Mutating a minibinder against an avian galectin

The target is a galectin from birds, a member of a protein family known for recognising β-galactoside sugars.

Target sequence: LGTFEMFNLDWKVGGTMKIKGHISENADRFAINLGCKSSDLALHFNPRFNESVIVCNSLCSDNWQQEQRDKHFSFHKGSTVKIIIEFLGDKFLVKLPDGHEVEFPNRHGYDKISYLNIHGGFKVTSFKVE

The site consists mainly of two stretches of β-strand, Thr3 to Phe7 and Lys123 to Glu130, together with His22 and the loop residues on either side of the first stretch. The starting design, a 91-residue minibinder, pairs its first strand with the target's N-terminal strand and lays its second helix alongside.

Starting sequence: MDMKIRFKFPKELGGRSKVIVEIEDDGEIITIPLELEYSEEDGPVLVIPKKEVEKLKKLDSEIRELVASIIESALDFLERELRRRLRRRRR

All structures here are computed, as is every verdict on whether a change strengthens, weakens or maintains binding; nothing is measured. Each mutant is made from the best design so far, called the template, and compared with it. Mutations always refer to binder residues.

1. Phe7Tyr/Arg84Gln is expected to reduce affinity, and the starting design remains the template. Binder Phe7, in the first strand, rests against target Phe4 and Met6 and forms backbone hydrogen bonds with target Glu5 and Phe7. Tyrosine keeps the Met6 contact and the bond to target Phe7 but loses Phe4 and Glu5. Helix position 84 has no steady contact before or after, while binder Leu66 gains one with target Thr125. The added hydroxyl may sit poorly among nonpolar side chains and disturb the strand pairing, although the two mutations are not separated.

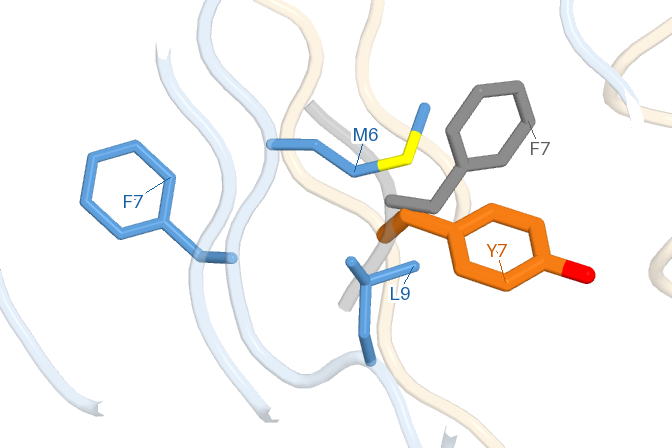
Phe7Tyr beside target Met6, Phe7 and Leu9, with the old binder laid onto the new pose, the old side chain gray, the new one orange and target residues blue. Here and below, any dashes link polar atoms that lie close in one sampled model; some don't hold up in repeat predictions, and the text doesn't count them.

2. Lys8Tyr ranks higher and becomes the template. Both side chains at this strand position lie against target Phe7, but an aromatic ring plausibly offers the phenyl group a broader partner than a flexible, charged lysine does. The binder's helix also gains contacts: Leu66 reaches target Thr125, Ser69 hydrogen-bonds to target Ser126, and Glu81 forms a salt bridge with target Lys12.

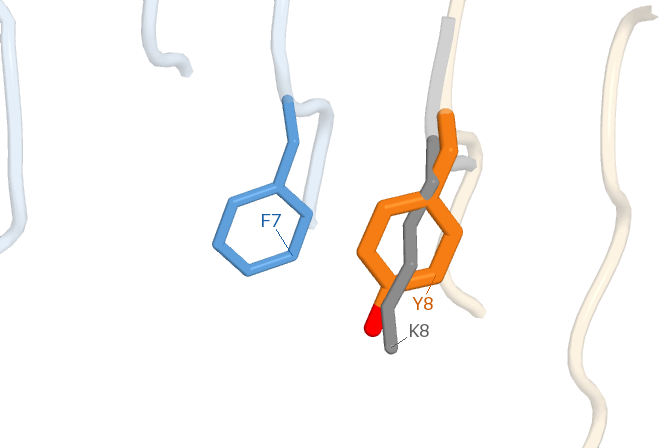
Lys8Tyr next to target Phe7.

3. Phe9Leu/Arg80Val leaves predicted affinity about the same and is not kept. In the loop after the binder's first strand, leucine reproduces the phenylalanine's contacts with target Met6, Asn8 and Leu9, and its backbone bonds to target Phe7 and Asn8. Valine at helix position 80 gives up the arginine's contact with target Glu130. Elsewhere, binder Asp76 gains a salt bridge with target Lys128, while binder Ser69 and Ser73 lose hydrogen bonds. The gains and losses may cancel.

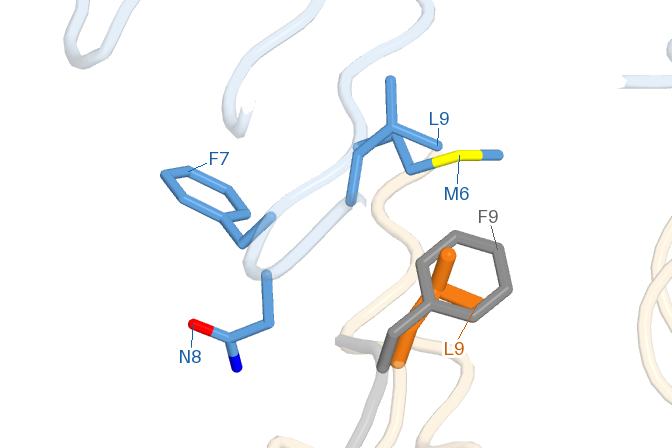
Phe9Leu with target Met6, Phe7, Asn8 and Leu9.

4. With Asp76Val the modelled interface improves, and the mutation is carried forward. The aspartate, on the binder's helix, only grazes target Lys128, and valine has no steady target contact. Binder Ser69 and Ser73 even lose hydrogen bonds to target Ser126 and Phe127, and binder Arg80 loses its contact with target Glu130. The contacts do not explain the gain. One possibility is that an uncharged side chain is easier to accommodate at the rim of the interface.

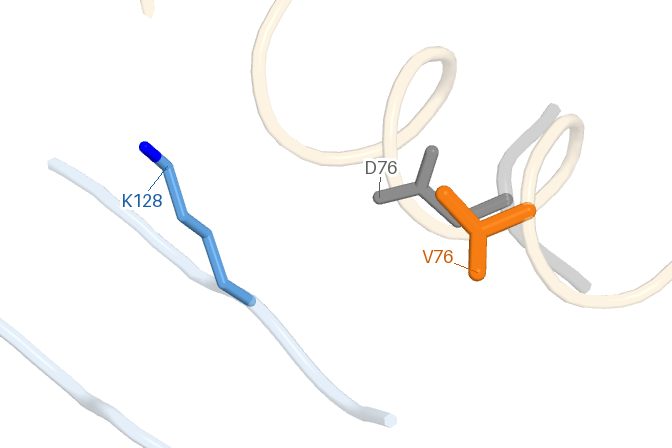
Asp76Val near target Lys128.

5. Asp2Pro/Phe77Leu is expected to enhance affinity, and both mutations enter the template. Near the binder's N-terminus, Asp2 has no steady contact, whereas proline brushes target Leu1 and Gly2. On the helix, Phe77 touches target Val129 and Glu130, and leucine retains only Val129. Proline may stiffen the entry into the paired strand, and the smaller leucine may fit more easily against the valine, but neither is tested alone.

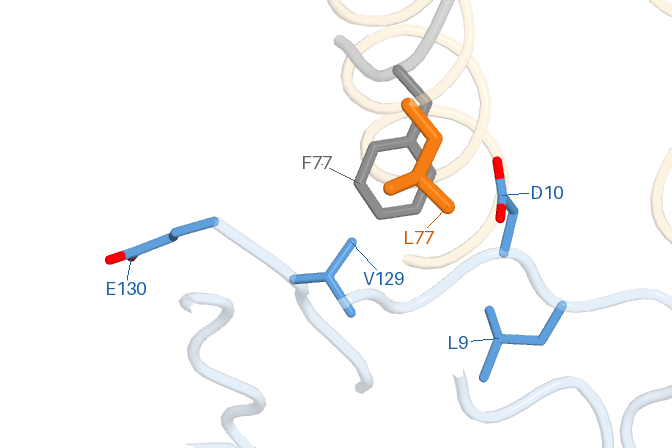
Phe77Leu among target Leu9, Asp10, Val129 and Glu130.

6. Leu66Phe scores below the template and is dropped. Leu66, on the binder's helix, nestles against target Phe4, Thr125 and Ser126. Phenylalanine keeps these neighbours and adds target Val124, so a longer set of contacts does not guarantee a better result. The likely reading is that this space suits a branched aliphatic side chain better than a rigid ring.

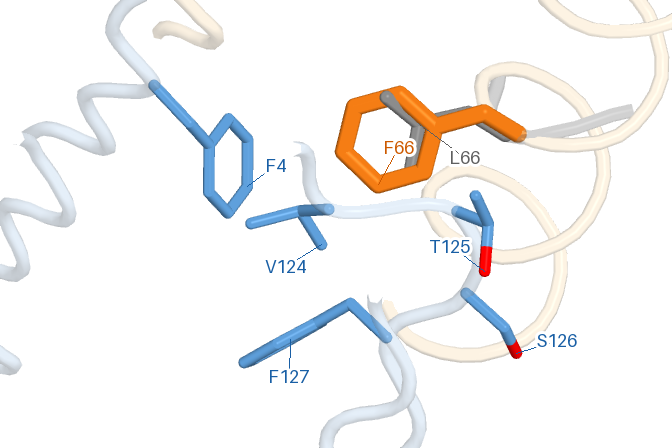
Leu66Phe with target Phe4, Val124, Thr125, Ser126 and Phe127.

7. Lys4Arg makes no appreciable difference to the ranking, so the template stands. Lysine and arginine at this strand position both make only glancing contact with target Thr3. The exchange preserves the positive charge, and the guanidinium group finds no new partner.

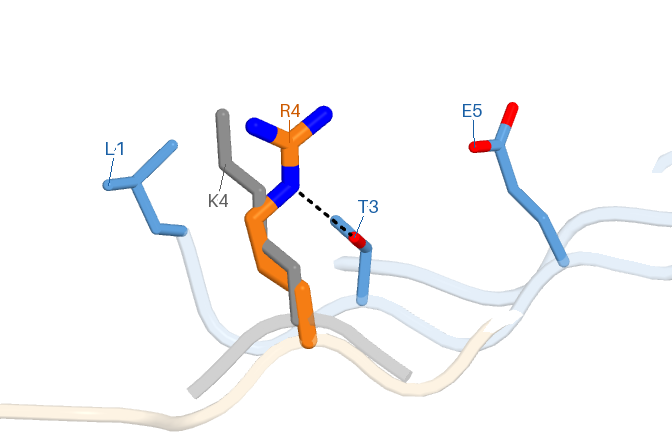
Lys4Arg near target Leu1, Thr3 and Glu5.

8. Pro10Asn/Leu66His ranks far lower and is discarded. In the template, loop residue Pro10 lightly touches target Asn8, and Leu66 sits against target Phe4, Thr125 and Ser126. The mutant cannot be placed reliably on the target, so its contacts are unknown. A polar ring beside Phe4 could be costly, consistent with the setback from phenylalanine at position 66. Losing proline could also loosen the loop after the paired strand, and the blame cannot be divided between the two.

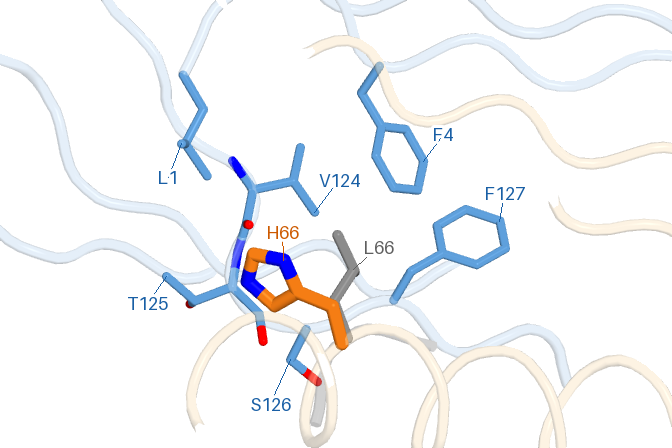
Leu66His with target Leu1, Phe4, Val124, Thr125, Ser126 and Phe127.

9. Phe9Leu/Ile70Leu scores level with the template, which is retained. Leucine at binder position 9 preserves the backbone bonds and the contacts with target Asn8 and Leu9, but this time lets go of target Met6. At helix position 70, leucine touches target Phe4, Met6 and Phe127 just as isoleucine does. Contact with target Phe4 is also gained by binder Ile5 and lost by binder Phe7. Both mutations preserve hydrophobic character, which appears sufficient in this combination.

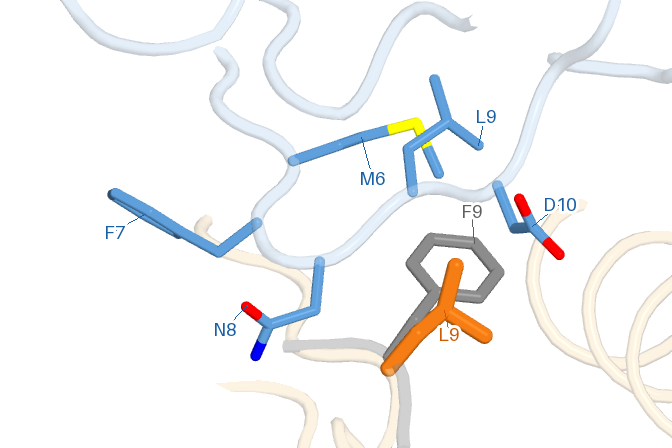
Phe9Leu beside target Met6, Phe7, Asn8, Leu9 and Asp10.

10. Arg80Lys is expected neither to help nor to hurt, and is not adopted. In this template, Arg80 on the binder's helix both leans against target Glu130 and hydrogen-bonds to its backbone. Lysine keeps only the hydrogen bond. Since valine is also tolerated here in mutant 3, alongside another mutation, the position seems to contribute little.

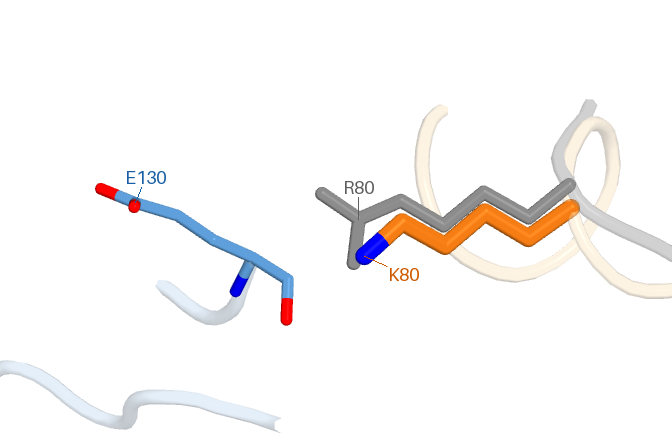
Arg80Lys next to target Glu130.

11. Phe7Val/Glu81Ser scores above the template and replaces it. Valine keeps the backbone bonds to target Glu5 and Phe7, while its side chain meets target Met6 in place of Phe4. On the helix, Glu81 has a salt bridge with target Lys12 but lies close to the like-charged target Asp10; serine gives up both and only skims Asp10. Elsewhere, binder Ile5 reaches target Phe4, binder Glu62 hydrogen-bonds to target His22, and binder Leu66 adds target Val124, while binder Ile70 loses target Phe127. A compact, strand-favoring valine may let the proteins settle together, in contrast to the bulky tyrosine of mutant 1. Relief of charge repulsion is equally plausible, and neither mutation can take the credit alone.

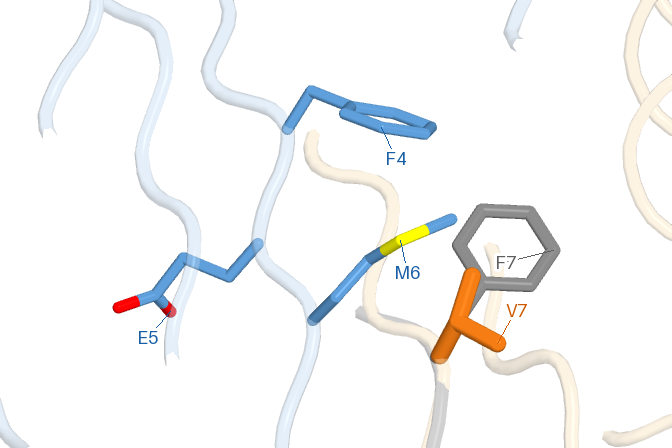
Phe7Val with target Phe4, Glu5 and Met6.

12. Under Ile5Val, predicted affinity holds steady, and the template keeps isoleucine. Either residue forms backbone hydrogen bonds with target Thr3 and Glu5 and rests against target Phe4. Both are β-branched and well suited to a strand, so the extra carbon of isoleucine seems dispensable.

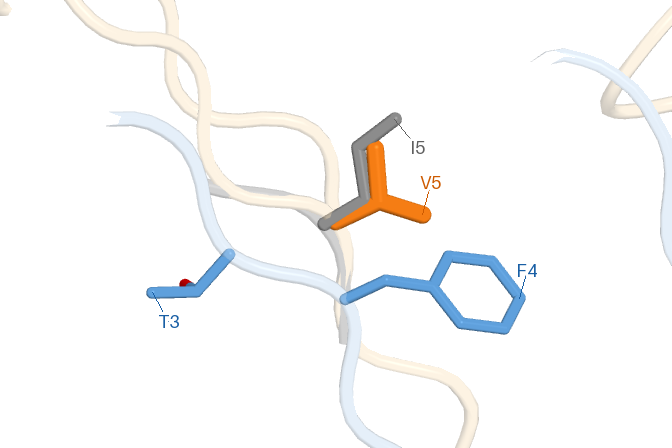
Ile5Val beside target Thr3 and Phe4.

13. Lys4Arg/Ile5Val ranks alongside the template and is set aside. Arginine, like lysine, scarcely reaches target Thr3, and valine maintains the strand pairing and the contact with target Phe4. Binder Val76 picks up a contact with target Val129, to no evident benefit. Two conservative mutations that are neutral separately remain neutral together.

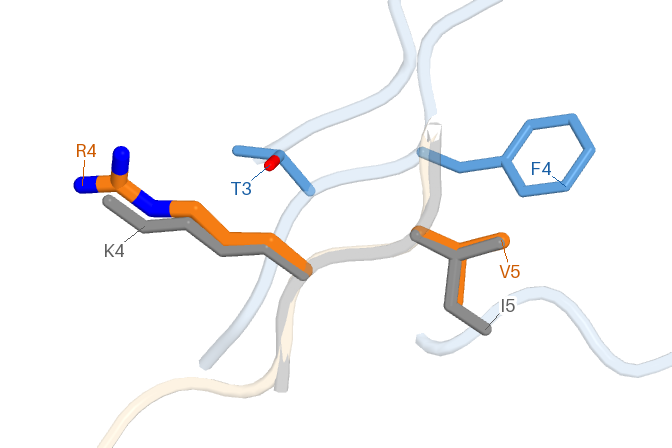
Ile5Val and Lys4Arg near target Thr3 and Phe4.

14. Met3Leu leaves the modelled interface about as good as before and is not carried forward. This position at the start of the binder's strand makes a backbone hydrogen bond to target Thr3, which leucine supplies as well as methionine. Binder Pro2 loses its contact with target Leu1 at no apparent cost.

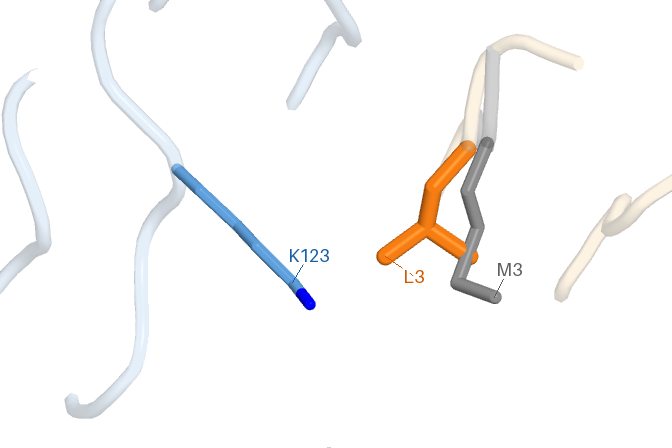
Met3Leu with target Lys123.

15. Arg87Ala has no clear effect on predicted affinity, and the template is unchanged. The position lies near the end of the binder's second helix, where neither residue makes steady contact with the target. Alanine suits a helix, and there is no interaction for it to lose.

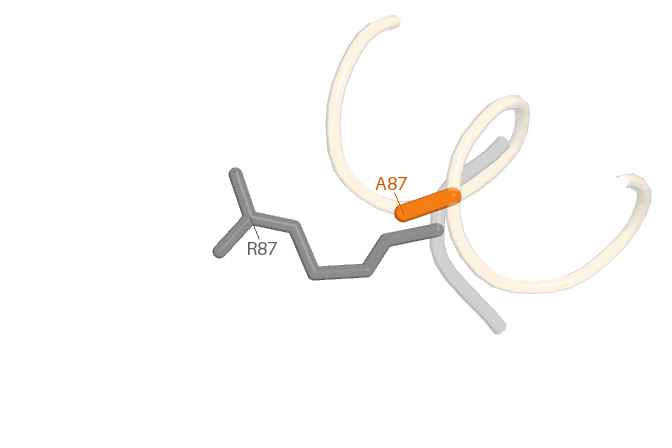
Arg87Ala, with no target residue close enough to be drawn.

16. Lys4Arg, made alone on the current template, again ranks about the same and is not kept. Each side chain has only a marginal contact with target Thr3. As in mutants 7 and 13, the choice between the two basic residues appears unimportant.

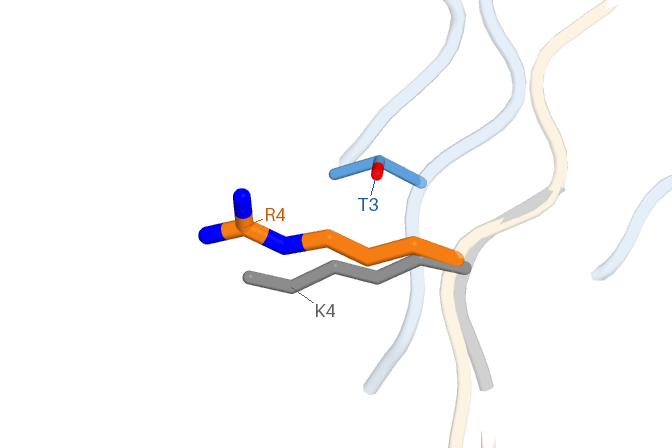
Lys4Arg beside target Thr3.

The best design overall is mutant 11, which carries Asp2Pro/Phe7Val/Lys8Tyr/Asp76Val/Phe77Leu/Glu81Ser. It ranks far higher than the starting design, and its interface is predicted with confidence.

Final sequence: MPMKIRVYFPKELGGRSKVIVEIEDDGEIITIPLELEYSEEDGPVLVIPKKEVEKLKKLDSEIRELVASIIESALVLLERSLRRRLRRRRR

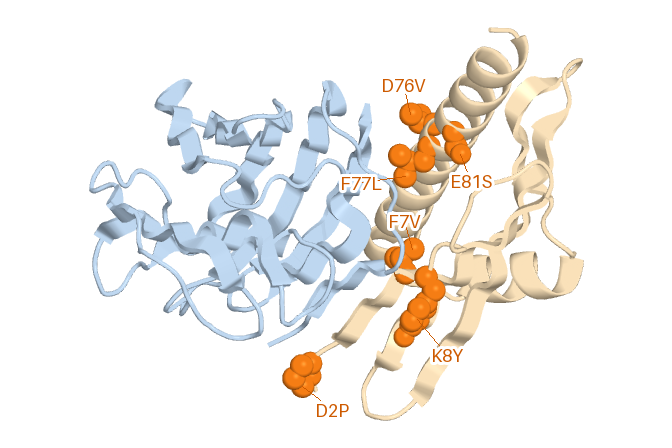
The whole final complex, with the target pale blue, the binder pale orange and the side chains that differ from the start as orange spheres.

For this target, the predictions favor a binder strand that extends the target's sheet, with binder positions 3, 5, 7 and 9 making backbone hydrogen bonds along target Thr3 to Asn8. Isoleucine or valine serves at position 5, against target Phe4, and a compact valine at 7, against target Met6. Position 8 is better with tyrosine than lysine facing target Phe7, and position 9 accepts phenylalanine or leucine beside target Leu9.

On the helix, the models favor aliphatic side chains: leucine at 66 and isoleucine or leucine at 70 around target Phe4, and leucine at 77 against target Val129. Valine is preferred to aspartate at 76. Polar residues complete the modelled interface, although most are not tested directly. Binder Ser69 and Ser73 hydrogen-bond to the target's C-terminal strand, and binder Arg6, Glu62, Glu72 and Arg84 form salt bridges with target Glu5, Lys123, Lys128 and Asp10, respectively. The mutations tried at positions 3, 4, 80 and 87 offer no predicted gain.

The clearest thing to avoid, according to the predictions, is a ring in place of binder Leu66. On weaker evidence from paired mutations, they also argue against tyrosine at binder position 7, removal of binder Pro10, and an acidic side chain at 81 next to target Asp10.